# Fitting a minibinder to a DUF1795 protein

Carboxylates are costly to pull out of water, while exposed aromatic rings invite burial. This site on a DUF1795 domain-containing protein from Aerococcus presented both side by side, and a binder had to accommodate the mixture. No binding measurements enter this account; every structure and outcome was predicted.

Target sequence, possibly a single domain of the protein: MTGIVFTEEDKRLTVDILGYEFKDLSANDDIFDRNWLKLEFSYSDSVKSFKQVDPCLLSFELGEIIESIHSLISGKKTAVLKKFTEPYLTLAITQIDHSYTFQISFVYDTKDNDWKEVCLCQTLNSEELKQLNLQLKDFFQRYPVR

Starting minibinder, 82 residues: MVIFLRDREGRTRRITVTPNGIVRLPVFEDGEVKILRAQLSEDGELKLRNSSIDDPELKEALFEWLQDPEVVEALLEALEAQ

Backbone model:
């Protein structure tokens, strides 16, 4: 599997991790620089389709998402809002009854120097949320904190 | 911490200042966000670090802008807030 897929009506977002922004650790002594991950966002709806690559996720932030989802699954929390160091990606998950409302958005640039945002809201059951967290864990095993 | 500053051409720039004083300035280039990076010292000196920006004139112009006194002041405030 090459990417995590989110859908809402005509909207489809695929998020993939292409690798670390800086491969060479000897040239990057900063814990943040060593851990930026390049995300590939592939988005489509009935109006537009585009791809964007953005080194906007830290590996330890990926780990925090995994822990947060585990807290929801285990019942320790009923809501999670992930605040990222670079807020091009936002993520919120809220438990409503026996389901989880997963909200994901990301910011992209346009030619007119206007940053725009797309947002998807998808309802997941417990098994779907567990499968999502397994996908995230697979990414984290490939791109651990270093 | 992310701050927003207007550059010399009137564009709103999003700038990340990490706790270790790395300044990250994203630039959109052909479907990819490219990053100009600089190390900010506590005395306000900026040293350019590895950048993914391909256009050397743009890189140089943005780095010069980052060194404007009012910009450096905002960057230092962001660093000190952490």
């Amino acid at each position: 599997m090459t990417g995590i897929v989110f859908t809402e009506e005509d909207k489809r977002l695929t998020v993939d991790i292409l690798g670390y922004e800086f491969k060479d650790l000897s040239a990057n002594d900063d814990i943040f620089d060593r851990n930026w991950l390049k995300l590939e966002f592939s988005y489509s709806d009935s109006v537009k389709s585009f791809k964007q690559v953005d080194p906007c996720l830290l590996s330890f932030e990926l780990g925090e998402i995994i822990e947060s989802i585990h807290s929801l699954i285990s019942g320790k929390k009923t809501a999670v809002l992930k605040k990222f160091t670079e807020p091009y990606l936002t993520l919120a998950i809220t438990q409503i009854d026996h389901s989880y409302t997963f909200q994901i958005s990301f910011v992209y640039d346009t030619k007119d120097n206007d940053w725009k945002e797309v947002c998807l809201c998808q309802t997941l059951n417990s098994e779907e949320l567990k499968q999502l967290n397994l996908q995230l864990k697979d990414f984290f095993q490939r791109y651990p904190v270093r | 911490m992310v701050i927003f500053l207007r550059d010399r051409e009137g564009r709103t720039r999003r700038i990340t200042v990490t706790p270790n004083g790395i300044v990250r300035l994203p630039v959109f280039e052909d479907g990819e966000v490219k990053i100009l990076r600089a190390q900010l010292s506590e005395d306000g000196e900026l040293k350019l670090r590895n950048s993914s920006i391909d256009d050397p004139e743009l890189k140089e112009a943005l780095f010069e802008w980052l060194q404007d006194p009012e910009v450096v002041e905002a960057l230092l405030e962001a660093l000190e807030a952490q």

The binder met the site mainly with its strands, and the backbones of its G31 and V33 hydrogen-bonded to that of target V53. A script chose the swaps, making each mutant from the working design, the best one so far. Below, target residues are labelled as such, singly or in groups; all others are the binder's.

## The strand pairing and nearby side chains

The first mutant combined R11K, T18L and V33T. R11 had rested on target N113, T18 on target F32, and V33 on target D54 and P55. It was predicted to bind better and became the working design. K11 and L18 kept the same partners, while T33 preserved the backbone pairing and added hydrogen bonds to target Q52 and D54. A hydroxyl on a valine-sized side chain plausibly suited this polar spot, though its contribution was not isolated.

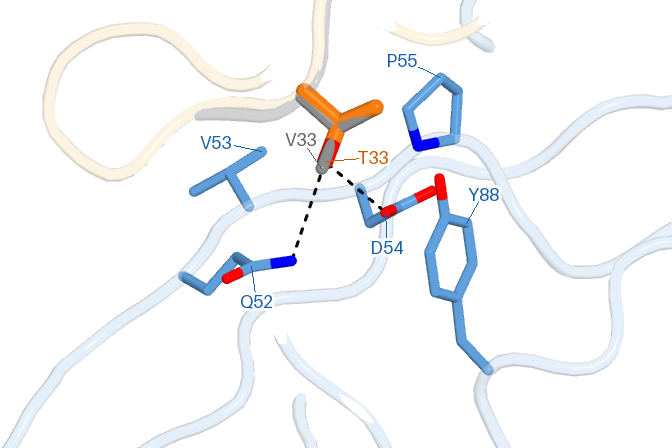
V33T beside target Q52, V53, D54 and P55, with the old side chain gray, the new one orange and target residues blue. Here and below, any dashes link polar atoms that lie close in one sampled model; the description keeps to bonds found in a majority of the models.

Next came R24P and R37S. R24, in strand 3, had formed salt bridges with target E21 and E86, lain against target W36 and hydrogen-bonded to the backbone of target P55. R37, in strand 4, had paired with target E21 and D33 and touched target F22. Predicted affinity was far lower. P24 retained only the tryptophan contact, and S37 hydrogen-bonded to target D33. Lost charge pairing was a likely cause, and proline may also have strained the strand.

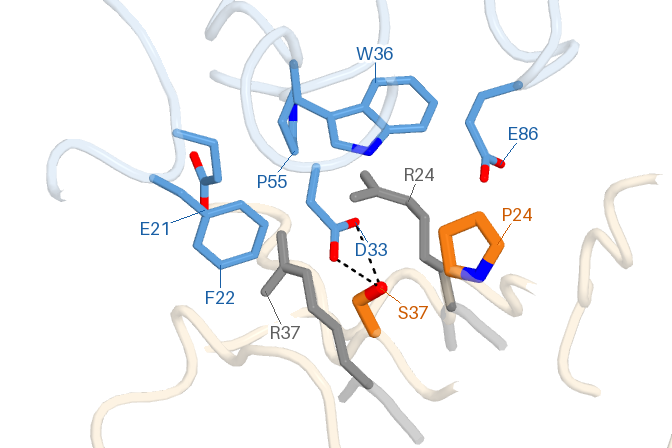
R24P and R37S with target E21, F22, D33, W36, P55 and E86.

R14V, L18I and R49I changed the residues contacting, respectively, target P87, Y88 and W115; target F32; and target D33. This mutant was predicted to bind far worse. It had no reliable placement on the target, so contacts could not explain the result, although losing the reach and charge of the arginines was one possibility.

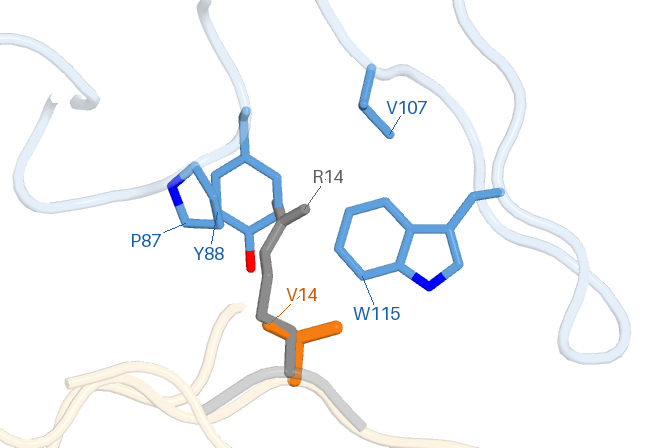
R14V with target P87, Y88, V107 and W115.

## Strand 3 and the surface around target E86

P26M and R37I replaced a proline that only grazed target Y88 and the arginine paired with target E21 and D33. The modelled interaction became much weaker. M26 lay against target E86 and Y88, while I37 kept target F22 but made no salt bridges. Covering a carboxylate with methionine, which could not replace its water, may have been costly, as may the change at 37.

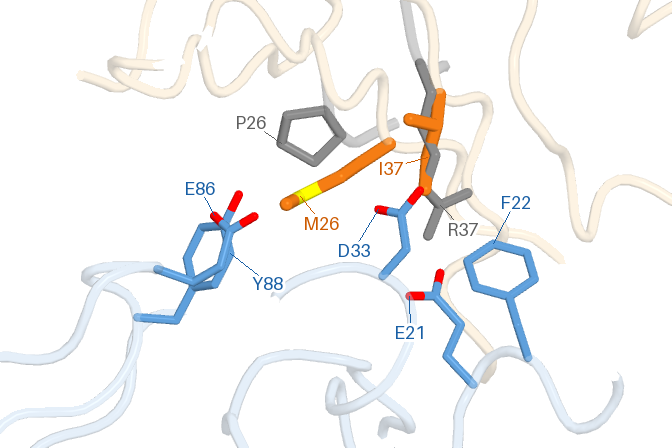
R37I and P26M with target E21, F22, D33, E86 and Y88.

T12I and P26R altered a threonine resting on target W115 and the same proline. Predicted affinity was higher, and both swaps entered the working design. R26 formed salt bridges with target D54 and E86 and lay along target Y88. The I12 backbone hydrogen-bonded to target N113, and R14 gained a salt bridge with target D109. Arginine seemed suited to position 26, offering charge to the acids and a long stem to the ring, but T12I may have shared the credit.

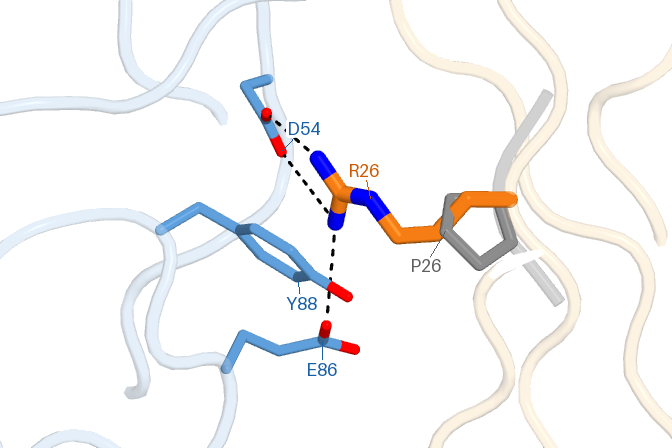
P26R with target D54, E86 and Y88.

F4Y and R24H changed the ring against target W115 and the arginine spanning target E21 and E86. The mutant was predicted to bind much worse. Y4 kept its partner, and H24 touched target W36 and hydrogen-bonded to target E86, but the salt bridges were gone. Histidine was probably too short and too weakly charged to substitute.

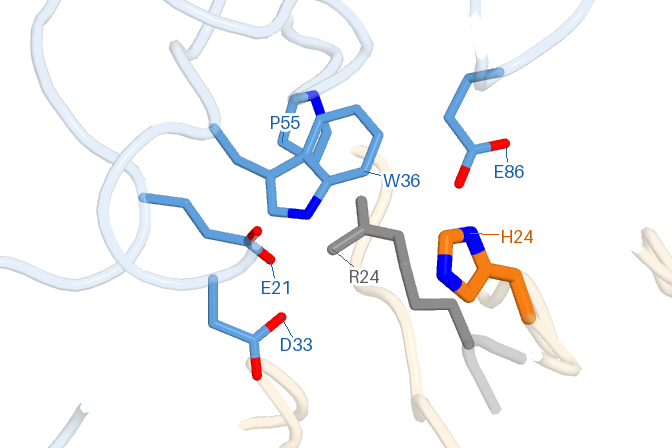
R24H with target E21, D33, W36, P55 and E86.

I22N and R26H followed. I22 had touched target D30, and R26 had bridged target D54 and E86. Predicted affinity fell sharply. N22 hydrogen-bonded to target D30, and H26 to target E86 and Y88, yet the link from position 26 to target D54 disappeared. Neutral hydrogen bonds apparently did not make up for charge pairing.

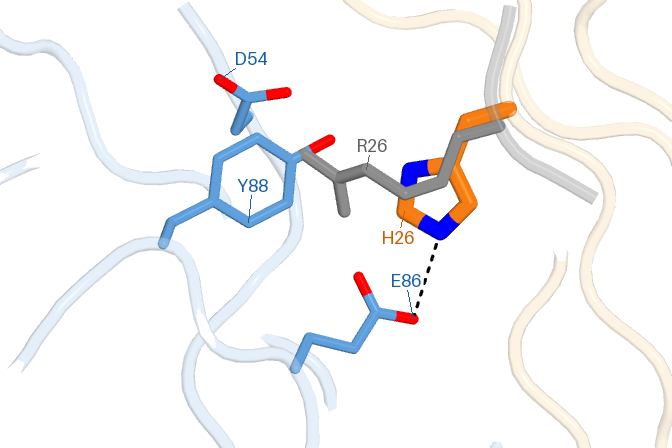
R26H with target D54, E86 and Y88.

## The flanking strands and loops

V2A and I35V each shortened a nonpolar side chain, one on target P87 and the other on target P55. The modelled interaction got stronger, and both swaps were carried forward. A2 still touched target P87, while V35 only brushed target E21 and P55. The contacts did not explain the gain.

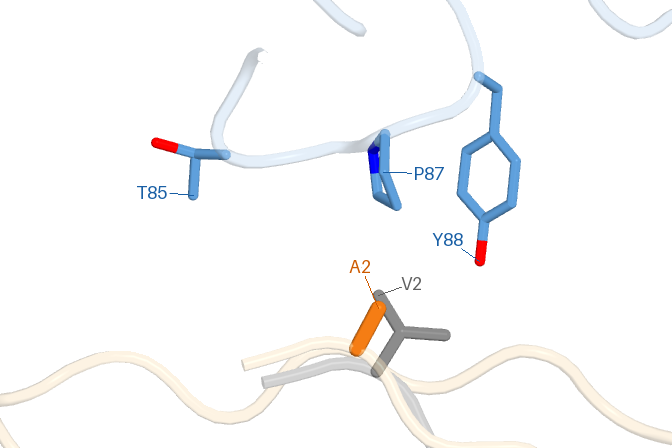
V2A with target T85, P87 and Y88.

R14Y came with N20H. R14 had lain across target Y88 and W115 while pairing with target D109; loop residue N20 had hydrogen-bonded to target D30 and touched target F32. Binding was predicted to be far worse. Y14 kept only target W115, H20 found no lasting partner, and neighbouring P19 and I22 lost contacts too. The missing salt bridge and the loosened loop could each have contributed.

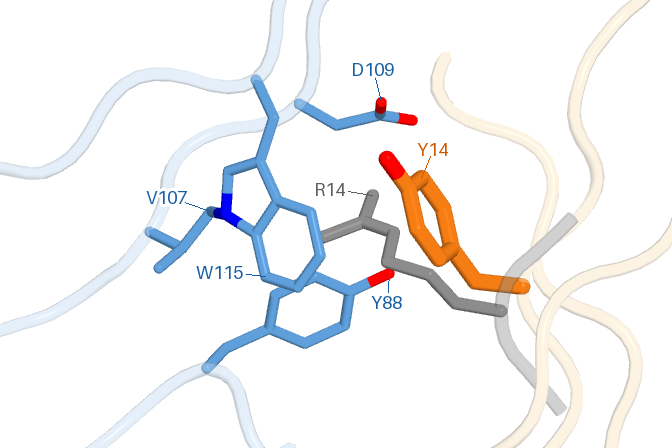
R14Y with target Y88, V107, D109 and W115.

F28Q and R49L removed a ring resting on target Q52 and D109 and an arginine paired with target D29 and D33. Predicted affinity was lower. Q28 hydrogen-bonded to target Q52 and still touched target D109, whereas L49 made no consistent contact. Leaving those aspartates without their arginine was a plausible cost, inseparable here from losing the ring.

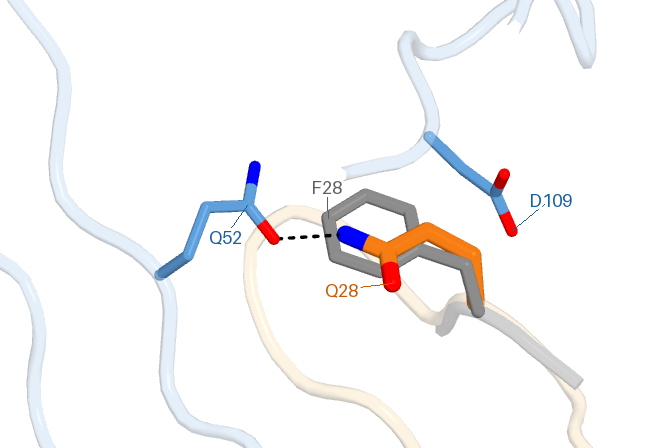
F28Q with target Q52 and D109.

## Across the face of the sheet

R24E and R26L together replaced the strand 3 arginines that engaged target E21, D54 and E86. The modelled interaction weakened greatly, and no dependable arrangement of the complex emerged. By inference, glutamate would have been repelled by those acids, and leucine could not have offset their charge.

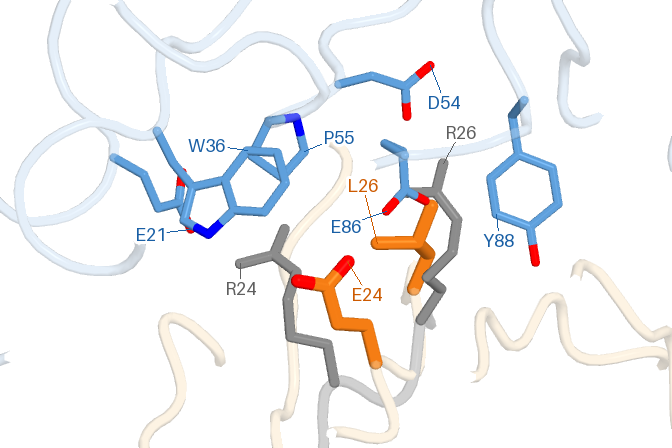
R24E and R26L with target E21, W36, D54, P55, E86 and Y88.

Another mutant carried R14E, I22T and G31I. R14 had contacted target Y88, D109 and W115, I22 target D30, and G31 the backbone of target V53. It was predicted to bind much worse. The binder shifted, with E14 hydrogen-bonding to target Y88 and touching target T110, and T22 left without a stable partner. I31 kept the backbone pairing and met target K51. Charge reversal near target D109 may have driven the shift, though the other swaps could not be excluded.

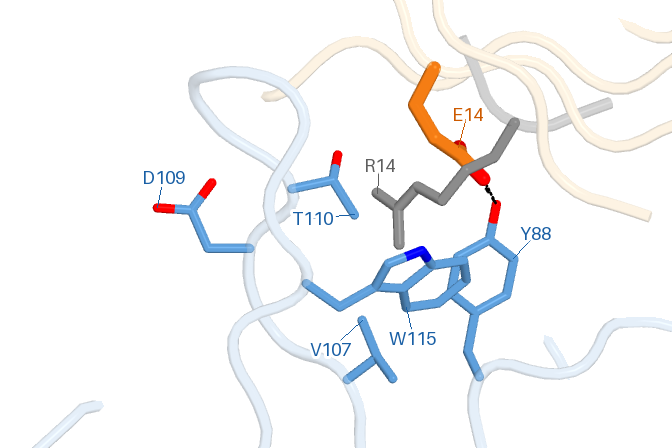
R14E with target Y88, V107, D109, T110 and W115.

P19V and R26V put valines in place of the loop proline on target F32 and the arginine between target D54 and E86. Predicted affinity dropped steeply. Neither valine held a persistent contact, and R14 and N20 lost their links to target D109 and D30, respectively. Valine presumably lacked both the length and the charge useful at 26.

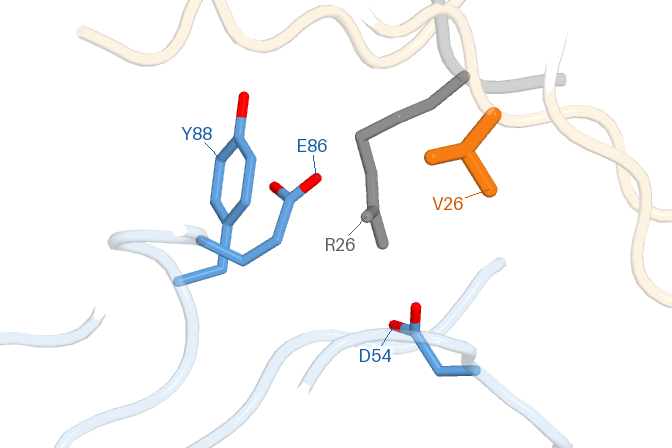
R26V with target D54, E86 and Y88.

## Strand 4 and its partners

T16Q and R37Y changed a threonine hydrogen-bonded to target E86 and the arginine contacting target E21, F22 and D33. The modelled interaction was far weaker. Q16 instead met target P87 and the backbone of target T85. Y37 hydrogen-bonded to target E21 and lay against target F22 and W36, while P19 and N20 lost their hold. Added bulk at either position may have displaced that loop.

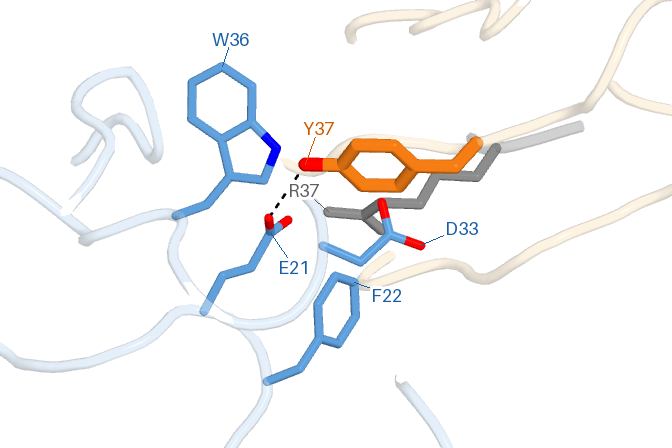
R37Y with target E21, F22, D33 and W36.

T33L and R37T altered the same arginine and the strand-pairing threonine over target D54 and P55. Predicted affinity was essentially unchanged, and the working design was retained. L33 kept the backbone pairing and touched target Q52 and D54. T37 scarcely reached target D33, but V35 settled against target E21 and F22, and N50 hydrogen-bonded to target D33. The R37 salt bridges thus appeared dispensable here, perhaps because these neighbours or L33 compensated.

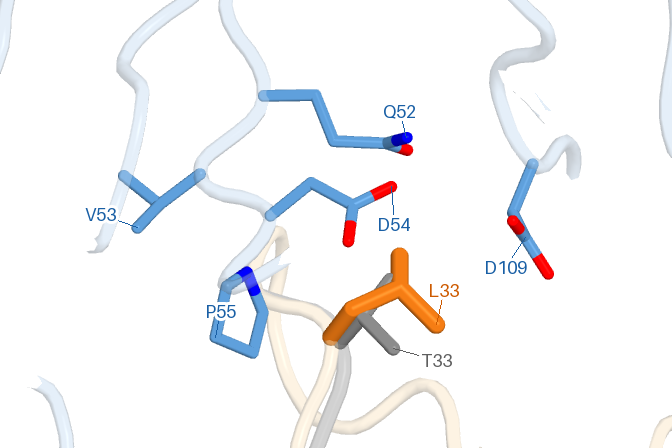
T33L with target Q52, V53, D54, P55 and D109.

## From target N113 to the central acids

K11R, R26P and R49K changed the lysine on target N113, the arginine paired with target D54 and E86, and the one paired with target D29 and D33. The mutant was predicted to bind far worse. R11 kept its partner, P26 touched only target Y88, and K49 hardly reached target D33; I12 and R14 also lost contacts. Vanished salt bridges were the likely cause, with lysine failing to reproduce those of R49 despite its charge.

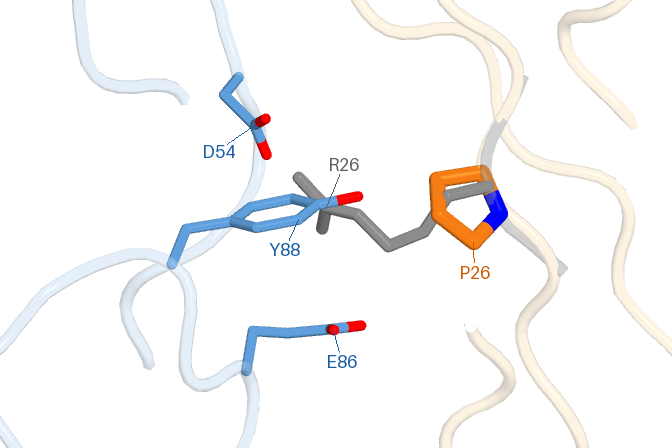
R26P with target D54, E86 and Y88.

K11Y and R24A replaced that lysine and the arginine engaging target E21, W36, P55 and E86. Predicted affinity was much lower. Y11 still rested on target N113, but A24 made only glancing contact with target E86, and P19 left target F32. The emptied arginine site seemed the likelier explanation, consistent with the other swaps at 24.

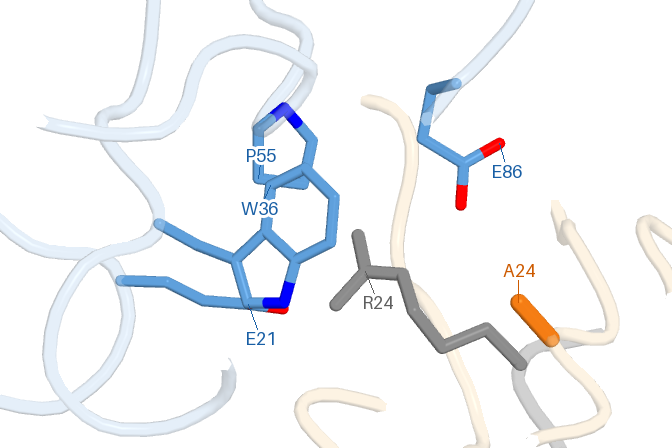
R24A with target E21, W36, P55 and E86.

## The interface as a whole

The best design overall was the one reached with V2A and I35V, which also carried R11K, T12I, T18L, P26R and V33T. It was predicted to bind far better than the start, with a confidently modelled interface.

Final sequence: MAIFLRDREGKIRRITVLPNGIVRLRVFEDGETKVLRAQLSEDGELKLRNSSIDDPELKEALFEWLQDPEVVEALLEALEAQ

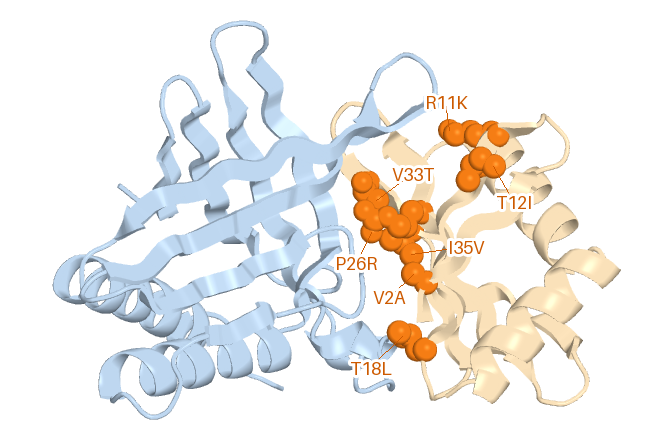
The whole final complex, with the target pale blue, the binder pale orange and side chains that differ from the start as orange spheres.

The predictions favored long, positive side chains that paired with the target's acids while lying against its aromatic rings. Support was strongest for R24, at target E21, E86 and W36, and R26, at target D54, E86 and Y88. R14 played a similar role at target D109, Y88 and W115, and R49 served target D29 and D33. Every mutant that removed one of these arginines had lower predicted affinity, though each also carried another swap.

Around them, the models favored keeping the backbone pairing of positions 31 and 33 with target V53, a small hydrogen-bonding residue at 16, and the P19–N20 loop against target F32 and D30. Small nonpolar side chains sufficed at 2 and 35, and position 37 accepted threonine when 33 was leucine. The predictions argued against acidic, short or uncharged replacements for the key arginines, even those offering new hydrogen bonds, and more tentatively against extra bulk at 16 or 37.